# Fitting a minibinder to a Shimazuella lipoprotein

The site on this target, a cell-wall binding lipoprotein from Shimazuella, poses a problem of mixed chemistry. Its helices and loops present aliphatic and aromatic side chains alongside amides, acids and exposed backbone. A binder has to cover the greasy surface while compensating any polar groups it takes out of water.

Here a 72-residue minibinder is altered by one or two swaps at a time, and each variant is made from the running best and compared with it. All structures and effects on binding come from computation rather than experiment.

Target sequence: MKKGIWFSAFILFLLVGCSTAQDMYTASYLSDKIQIELDKAQAQRKNQMEVEKILAADPNMTDKKKIDQALADFNRLDTQIIPVYEKTMKQVQISVHSLNQQLTKVKSADVKQLSQNTIQSFQKMLTAELAYIENAKRSSKLQKRYFTILQKGQIPTDAAIDQINQDITTSSDVFTQLNASIDEFNKHWEKLVQKAGQELQQ

Starting binder, the initial running best: SIEELIEEAEKLIEEVKKEDGITSQIRKFLKRLEEAVKKAKKEGDNSSSEFIIKQSMKFIYLLKASVDAQRR

## The polar contacts and the aromatic center

Variant 1. Binder Ser47 hydrogen-bonds to target Asn179, while binder Lys58 bonds to the target's Leu55 backbone and Gln143 and rests against its Pro59. What happens with glutamate in place of Ser47 and isoleucine in place of Lys58?

Result: The pair is computed to be strongly unfavorable, with no reliable binding pose, so the start remains the running best. Isoleucine cannot reproduce lysine's side-chain hydrogen bonds, a plausible cause, though this variant cannot separate the swaps.

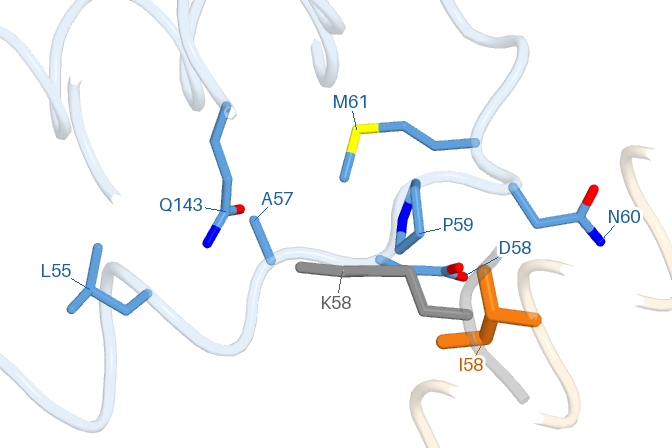
Isoleucine (orange) in place of Lys58 (gray), with target residues including Leu55, Pro59 and Gln143 in blue. Each close-up shows one of several predicted models, with close polar atoms joined by dashes; the discussion ignores those that don't recur across predictions.

Variant 2. On the binder's second helix, Arg32 hydrogen-bonds to target Asn165 and Thr169; on its third, Met57 only grazes target Pro59. How does the design fare with lysine in place of Arg32 and isoleucine in place of Met57?

Result: This is computed to be very unfavorable, and the binder's placement becomes uncertain. Lysine keeps the charge but may not bridge the same partners as arginine's broad guanidinium group. The branched isoleucine could also strain its helix.

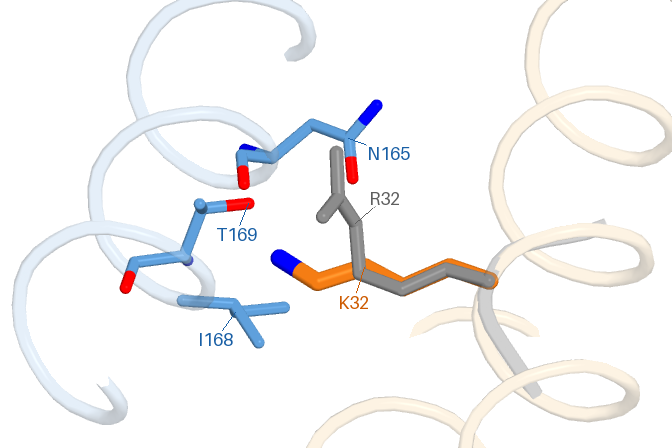
Lysine in place of Arg32, overlaid on the earlier pose beside target Asn165, Ile168 and Thr169.

Variant 3. What about valine in place of Lys58 alone, where the binder's third helix meets target Leu55, Pro59 and Gln143?

Result: By itself, the swap is computed to be highly unfavorable, and no dependable complex emerges. Short, nonpolar valine probably leaves lysine's hydrogen-bond partners unsatisfied.

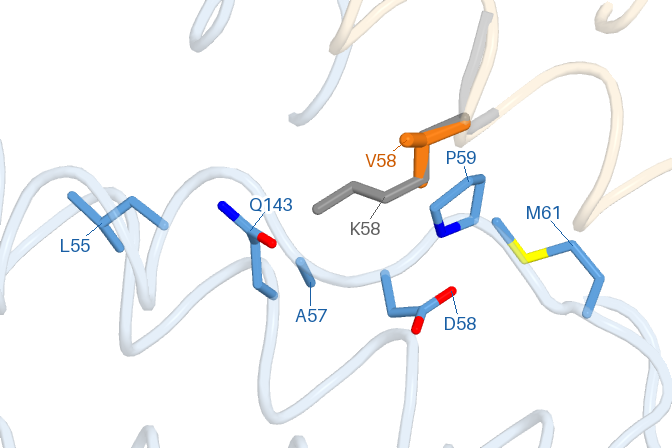
Valine in place of Lys58, near target Leu55, Pro59 and Gln143.

Variant 4. Binder Phe29 lies against target Ile161, Ile164, Asn165 and Ile168, and binder Arg32, a turn away, bonds to target Asn165 and Thr169. What follows from tyrosine in place of Phe29 and leucine in place of Arg32?

Result: Together they are computed to be strongly unfavorable, leaving the pose unresolved. Tyrosine may push a hydroxyl into a largely greasy patch, and leucine gives up arginine's hydrogen bonding. Either could be responsible.

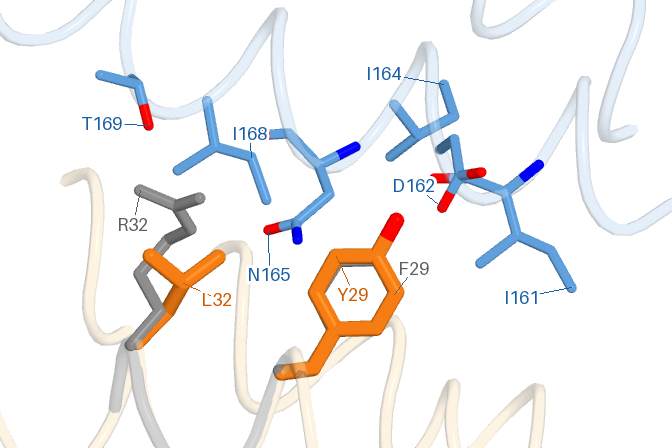
Tyrosine in place of Phe29 and leucine in place of Arg32, overlaid on the earlier pose near target Ile161, Asn165 and Ile168.

Variant 5. On the third helix, binder Phe59 nestles among target Gln143, Tyr146 and Ile164. What does leucine in place of Phe59 do?

Result: Although it stays hydrophobic, the swap is computed to be very unfavorable, with no trustworthy pose. The pocket seems to need the ring's size or flat shape.

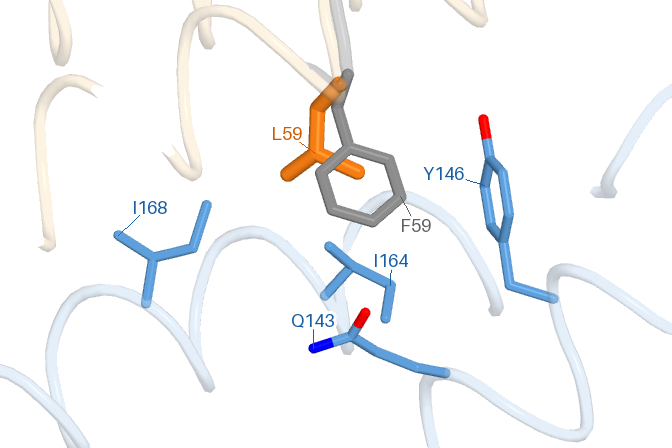
Leucine in place of Phe59, set on the earlier pose among target Gln143, Tyr146 and Ile164.

## The connecting loop and the helices on either side

Variant 6. Asp45, in the binder's loop, forms a salt bridge with target Lys2. What is the effect of glutamine in place of Asp45?

Result: The swap is computed to be roughly neutral and is not kept. Glutamine finds no lasting partner. Elsewhere, contacts shuffle: binder Lys58 gains a bond to the target's Ala57 backbone, for example, while binder Tyr61 leaves target Pro59. The salt bridge apparently contributes little.

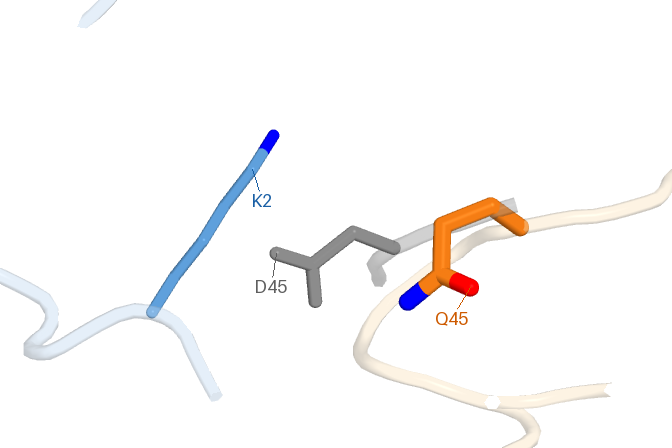
Glutamine in place of Asp45, with target Lys2.

Variant 7. Binder Phe59 touches target Gln143, Tyr146 and Ile164, and binder Leu62 touches target Met61, Tyr146, Phe147 and Leu150. What comes of isoleucine in place of Phe59 and tyrosine in place of Leu62?

Result: The combination is computed to be highly unfavorable, and the binder cannot be placed reliably. Losing the ring at position 59 may suffice, as in variant 5, so the tyrosine's own effect is unknown.

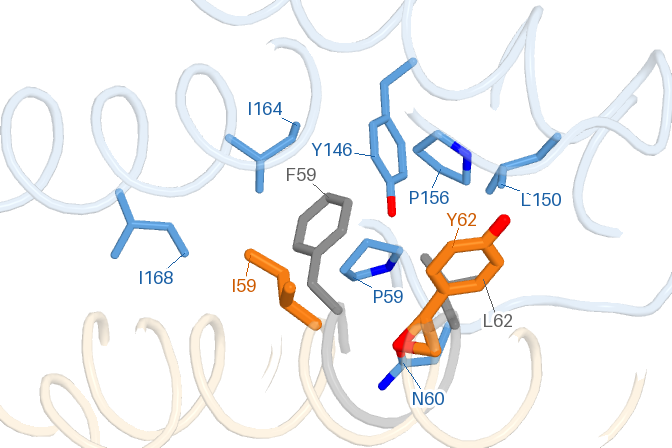
Isoleucine in place of Phe59 and tyrosine in place of Leu62, near target Tyr146, Leu150 and Ile164.

Variant 8. On the second helix, binder Gln25 leans on target Ile161, and binder Lys28 pairs with target Asp162. How do asparagine in place of Gln25 and histidine in place of Lys28 perform?

Result: They are computed to be strongly unfavorable, with no settled pose. Both side chains are shorter and histidine is mostly uncharged, so lost reach or a lost salt bridge could explain it.

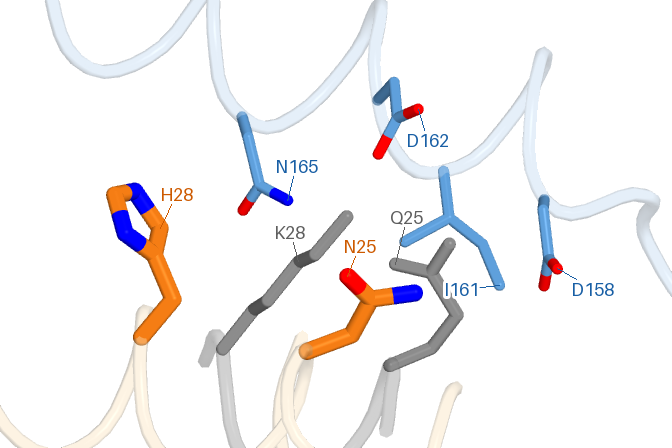
Asparagine in place of Gln25 and histidine in place of Lys28, beside target Ile161 and Asp162.

Variant 9. Glu50, on the binder's third helix, has no persistent contact with the target. Does aspartate in place of Glu50 matter?

Result: Its effect is computed to be about neutral, and the start stays the running best. Aspartate also lacks a steady partner, which likely explains the tolerance. Binder Lys58 shifts from target Pro59 to Ala57, and binder Phe51 leaves target Ile168.

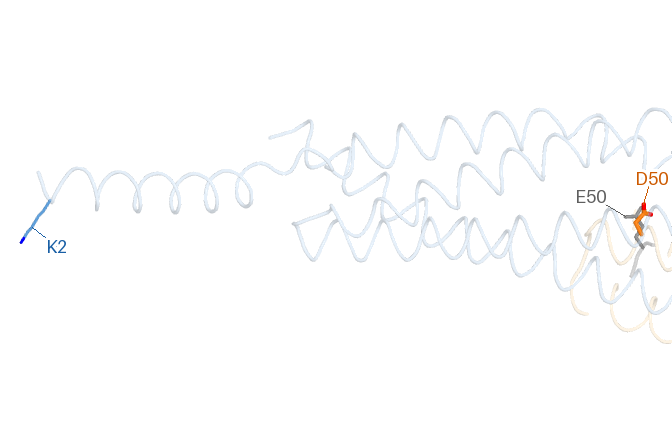
Aspartate in place of Glu50, with target Lys2.

## The face of the third helix

Variant 10. Binder Ser47 bonds to target Asn179, and binder Lys58 engages target Leu55, Pro59 and Gln143. What happens with aspartate in place of Ser47 and tryptophan in place of Lys58?

Result: These swaps are computed to be very unfavorable and yield no credible pose. A rigid indole is probably a poor substitute for a flexible chain tipped with an amine, though the aspartate may contribute.

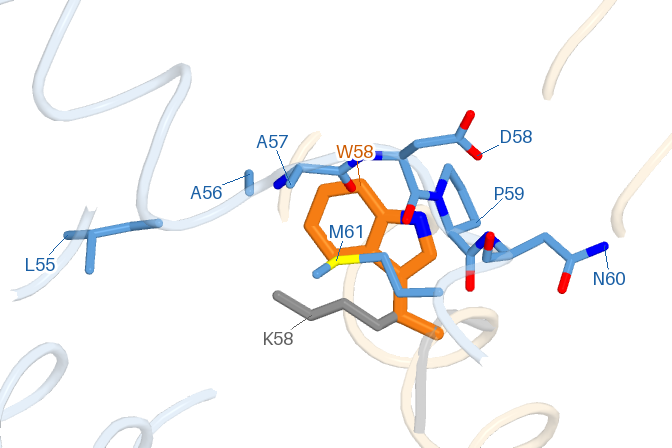
Tryptophan in place of Lys58, overlaid on the earlier pose along target Leu55 through Met61.

Variant 11. What does isoleucine in place of Lys58 do alone, at the contact with target Leu55, Pro59 and Gln143?

Result: It too is computed to be strongly unfavorable, with the placement in doubt. This swap is thus enough to account for variant 1 and, like valine, suggests that hydrophobicity cannot replace lysine's reach and polar tip.

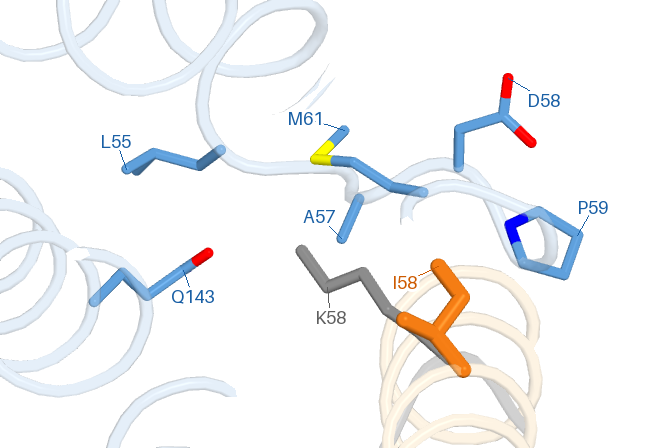
Isoleucine in place of Lys58, near target Leu55, Pro59 and Gln143.

Variant 12. Binder Phe59 sits against target Gln143, Tyr146 and Ile164, and binder Leu63 against target Ile161. What about leucine in place of Phe59 with tyrosine in place of Leu63?

Result: The pair is computed to be highly unfavorable, again without a reliable pose. A ring one turn along apparently cannot make up for the one removed.

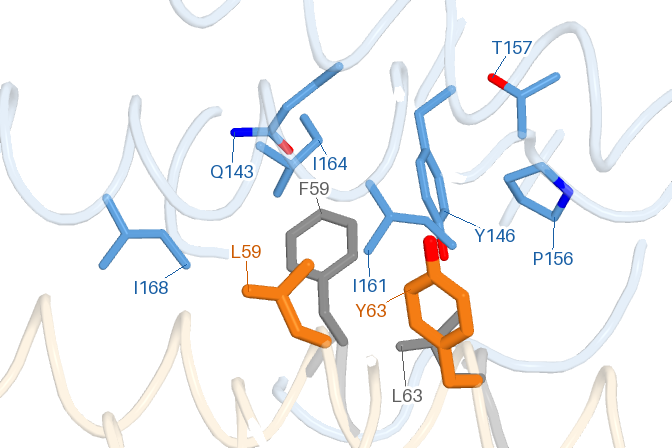
Leucine in place of Phe59 and tyrosine in place of Leu63, set on the earlier pose near target Tyr146, Ile161 and Ile164.

Variant 13. Binder Gln55 hydrogen-bonds to the backbone of target Leu55 and touches target Ile168. What is the effect of leucine in place of Gln55?

Result: The swap is computed to be strongly favorable and gives the new running best. The leucine gives up the hydrogen bond but stays against target Ile168. Binder Lys39 gains bonds to target Ser172 and Thr176, and the backbone of binder Lys28 bonds to target Asn165. Meanwhile, binder Ser47 loses its bond to target Asn179, and binder Phe51 leaves target Ile168 and Ser171. Leucine likely costs less to bury beside an isoleucine than an amide does, and it may let the helices seat better.

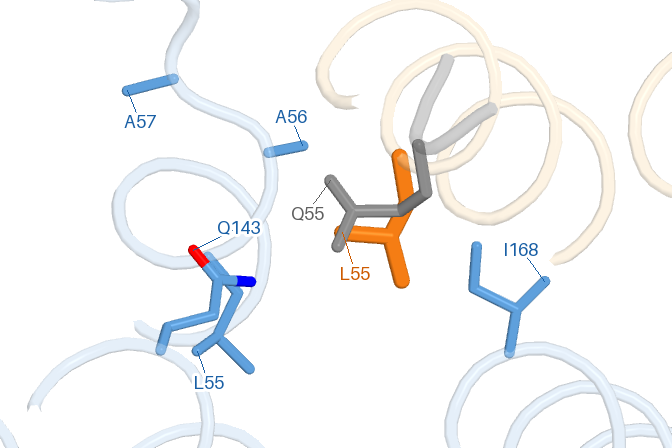
Leucine in place of binder Gln55, near target Leu55, Ala56 and Ile168.

Variant 14. In the new running best, binder Phe29 covers target Ile161, Ile164, Asn165 and Ile168. Binder Lys58 bonds to the target's Gln143 and its Leu55 and Ala57 backbone, also touching its Ala56 and Phe147. How do isoleucine in place of Phe29 and arginine in place of Lys58 fare?

Result: This variant is computed to be very unfavorable and is dropped. Isoleucine retains only target Asn165 and Ile168. Arginine bonds to the target's Gln143 and its Ile54, Leu55 and Asp58 backbone, but binder Lys28 loses its salt bridge to target Asp162. Reduced packing at position 29 is a plausible cause, although arginine might also displace the binder.

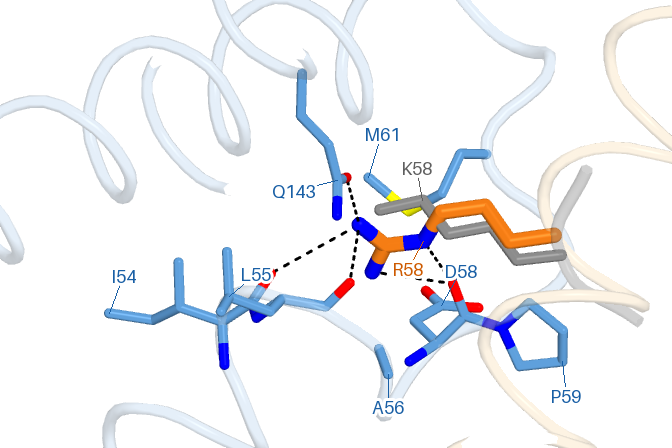
Arginine in place of Lys58, with target Ile54, Leu55, Asp58 and Gln143.

Variant 15. Binder Leu55 rests on target Ile168, and binder Gln70 on target Ile155. What follows from lysine in place of Leu55 and asparagine in place of Gln70?

Result: The change is computed to be strongly unfavorable, and no convincing pose remains. Burying a charge beside target Ile168 would likely be costly, consistent with variant 13, but the asparagine's share is unknown.

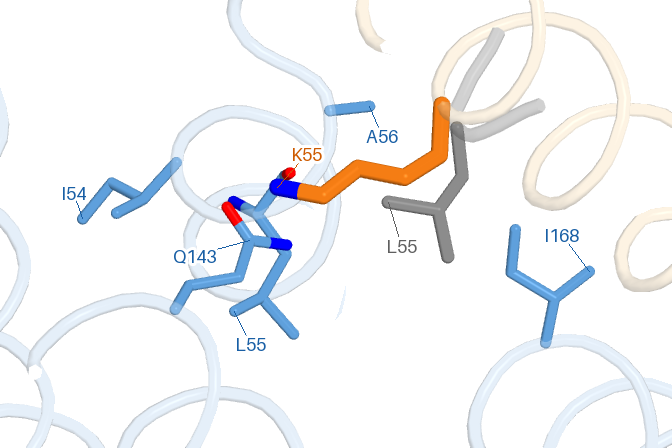
Lysine in place of binder Leu55, overlaid on the earlier pose near target Leu55, Gln143 and Ile168.

## The loop at the rim

Variant 16. In the running best, binder Asn46 just brushes target Asn179, while binder Ser48 bonds to that residue and lies against target Phe175. What comes of arginine in place of Asn46 and glycine in place of Ser48?

Result: The pair is computed to be favorable and is kept. Arginine lies along target Asn179 and forms a salt bridge with target Asp183, while glycine only skims target Phe175. The backbone of binder Ser47 now bonds to target Asn179, and binder Lys58 touches target Asp58. The charge pair may help, as may glycine's freedom to reshape the loop, but neither swap is tested alone.

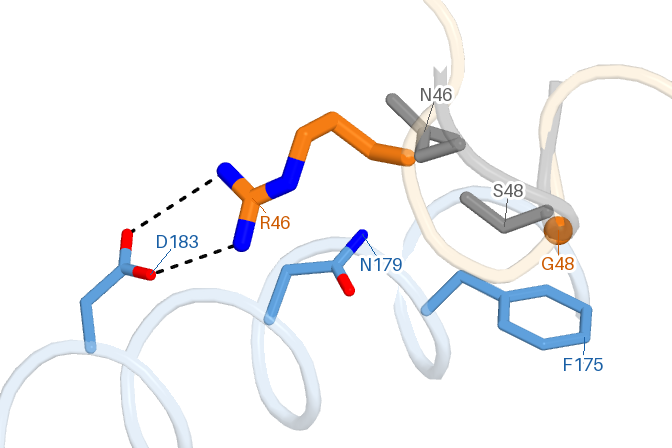
Arginine in place of Asn46 and glycine in place of Ser48, beside target Phe175, Asn179 and Asp183.

## The whole interface

The best design overall is variant 16, with leucine in place of Gln55, arginine in place of Asn46 and glycine in place of Ser48. Relative to the start, this set is computed to be strongly favorable, and its interface is predicted with confidence.

Final binder: SIEELIEEAEKLIEEVKKEDGITSQIRKFLKRLEEAVKKAKKEGDRSGSEFIIKLSMKFIYLLKASVDAQRR

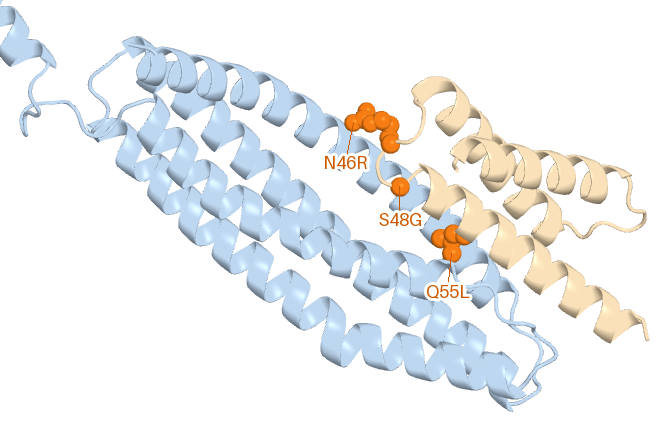
The final complex, with the target pale blue, the binder pale orange and the side chains that differ from the start as orange spheres.

The predictions favor a hydrophobic center on the binder: Leu55 against target Ile168, and the Phe59 ring against target Tyr146 and Ile164. Beside it they favor long, hydrogen-bonding Lys58, which reaches the target's backbone and Gln143. Single swaps support each of these choices.

Paired swaps give less certain support for keeping binder Phe29 on the target's isoleucines, binder Arg32 at target Asn165 and Thr169, and binder Lys28 opposite target Asp162. In the binder's loop, the predictions favor Arg46, facing target Asp183, together with Gly48. Binder positions 45 and 50 tolerate the mild swaps tried.

The predictions argue against branched nonpolar residues at binder position 58, an aliphatic replacement for the ring at 59, and probably a polar or charged side chain at 55.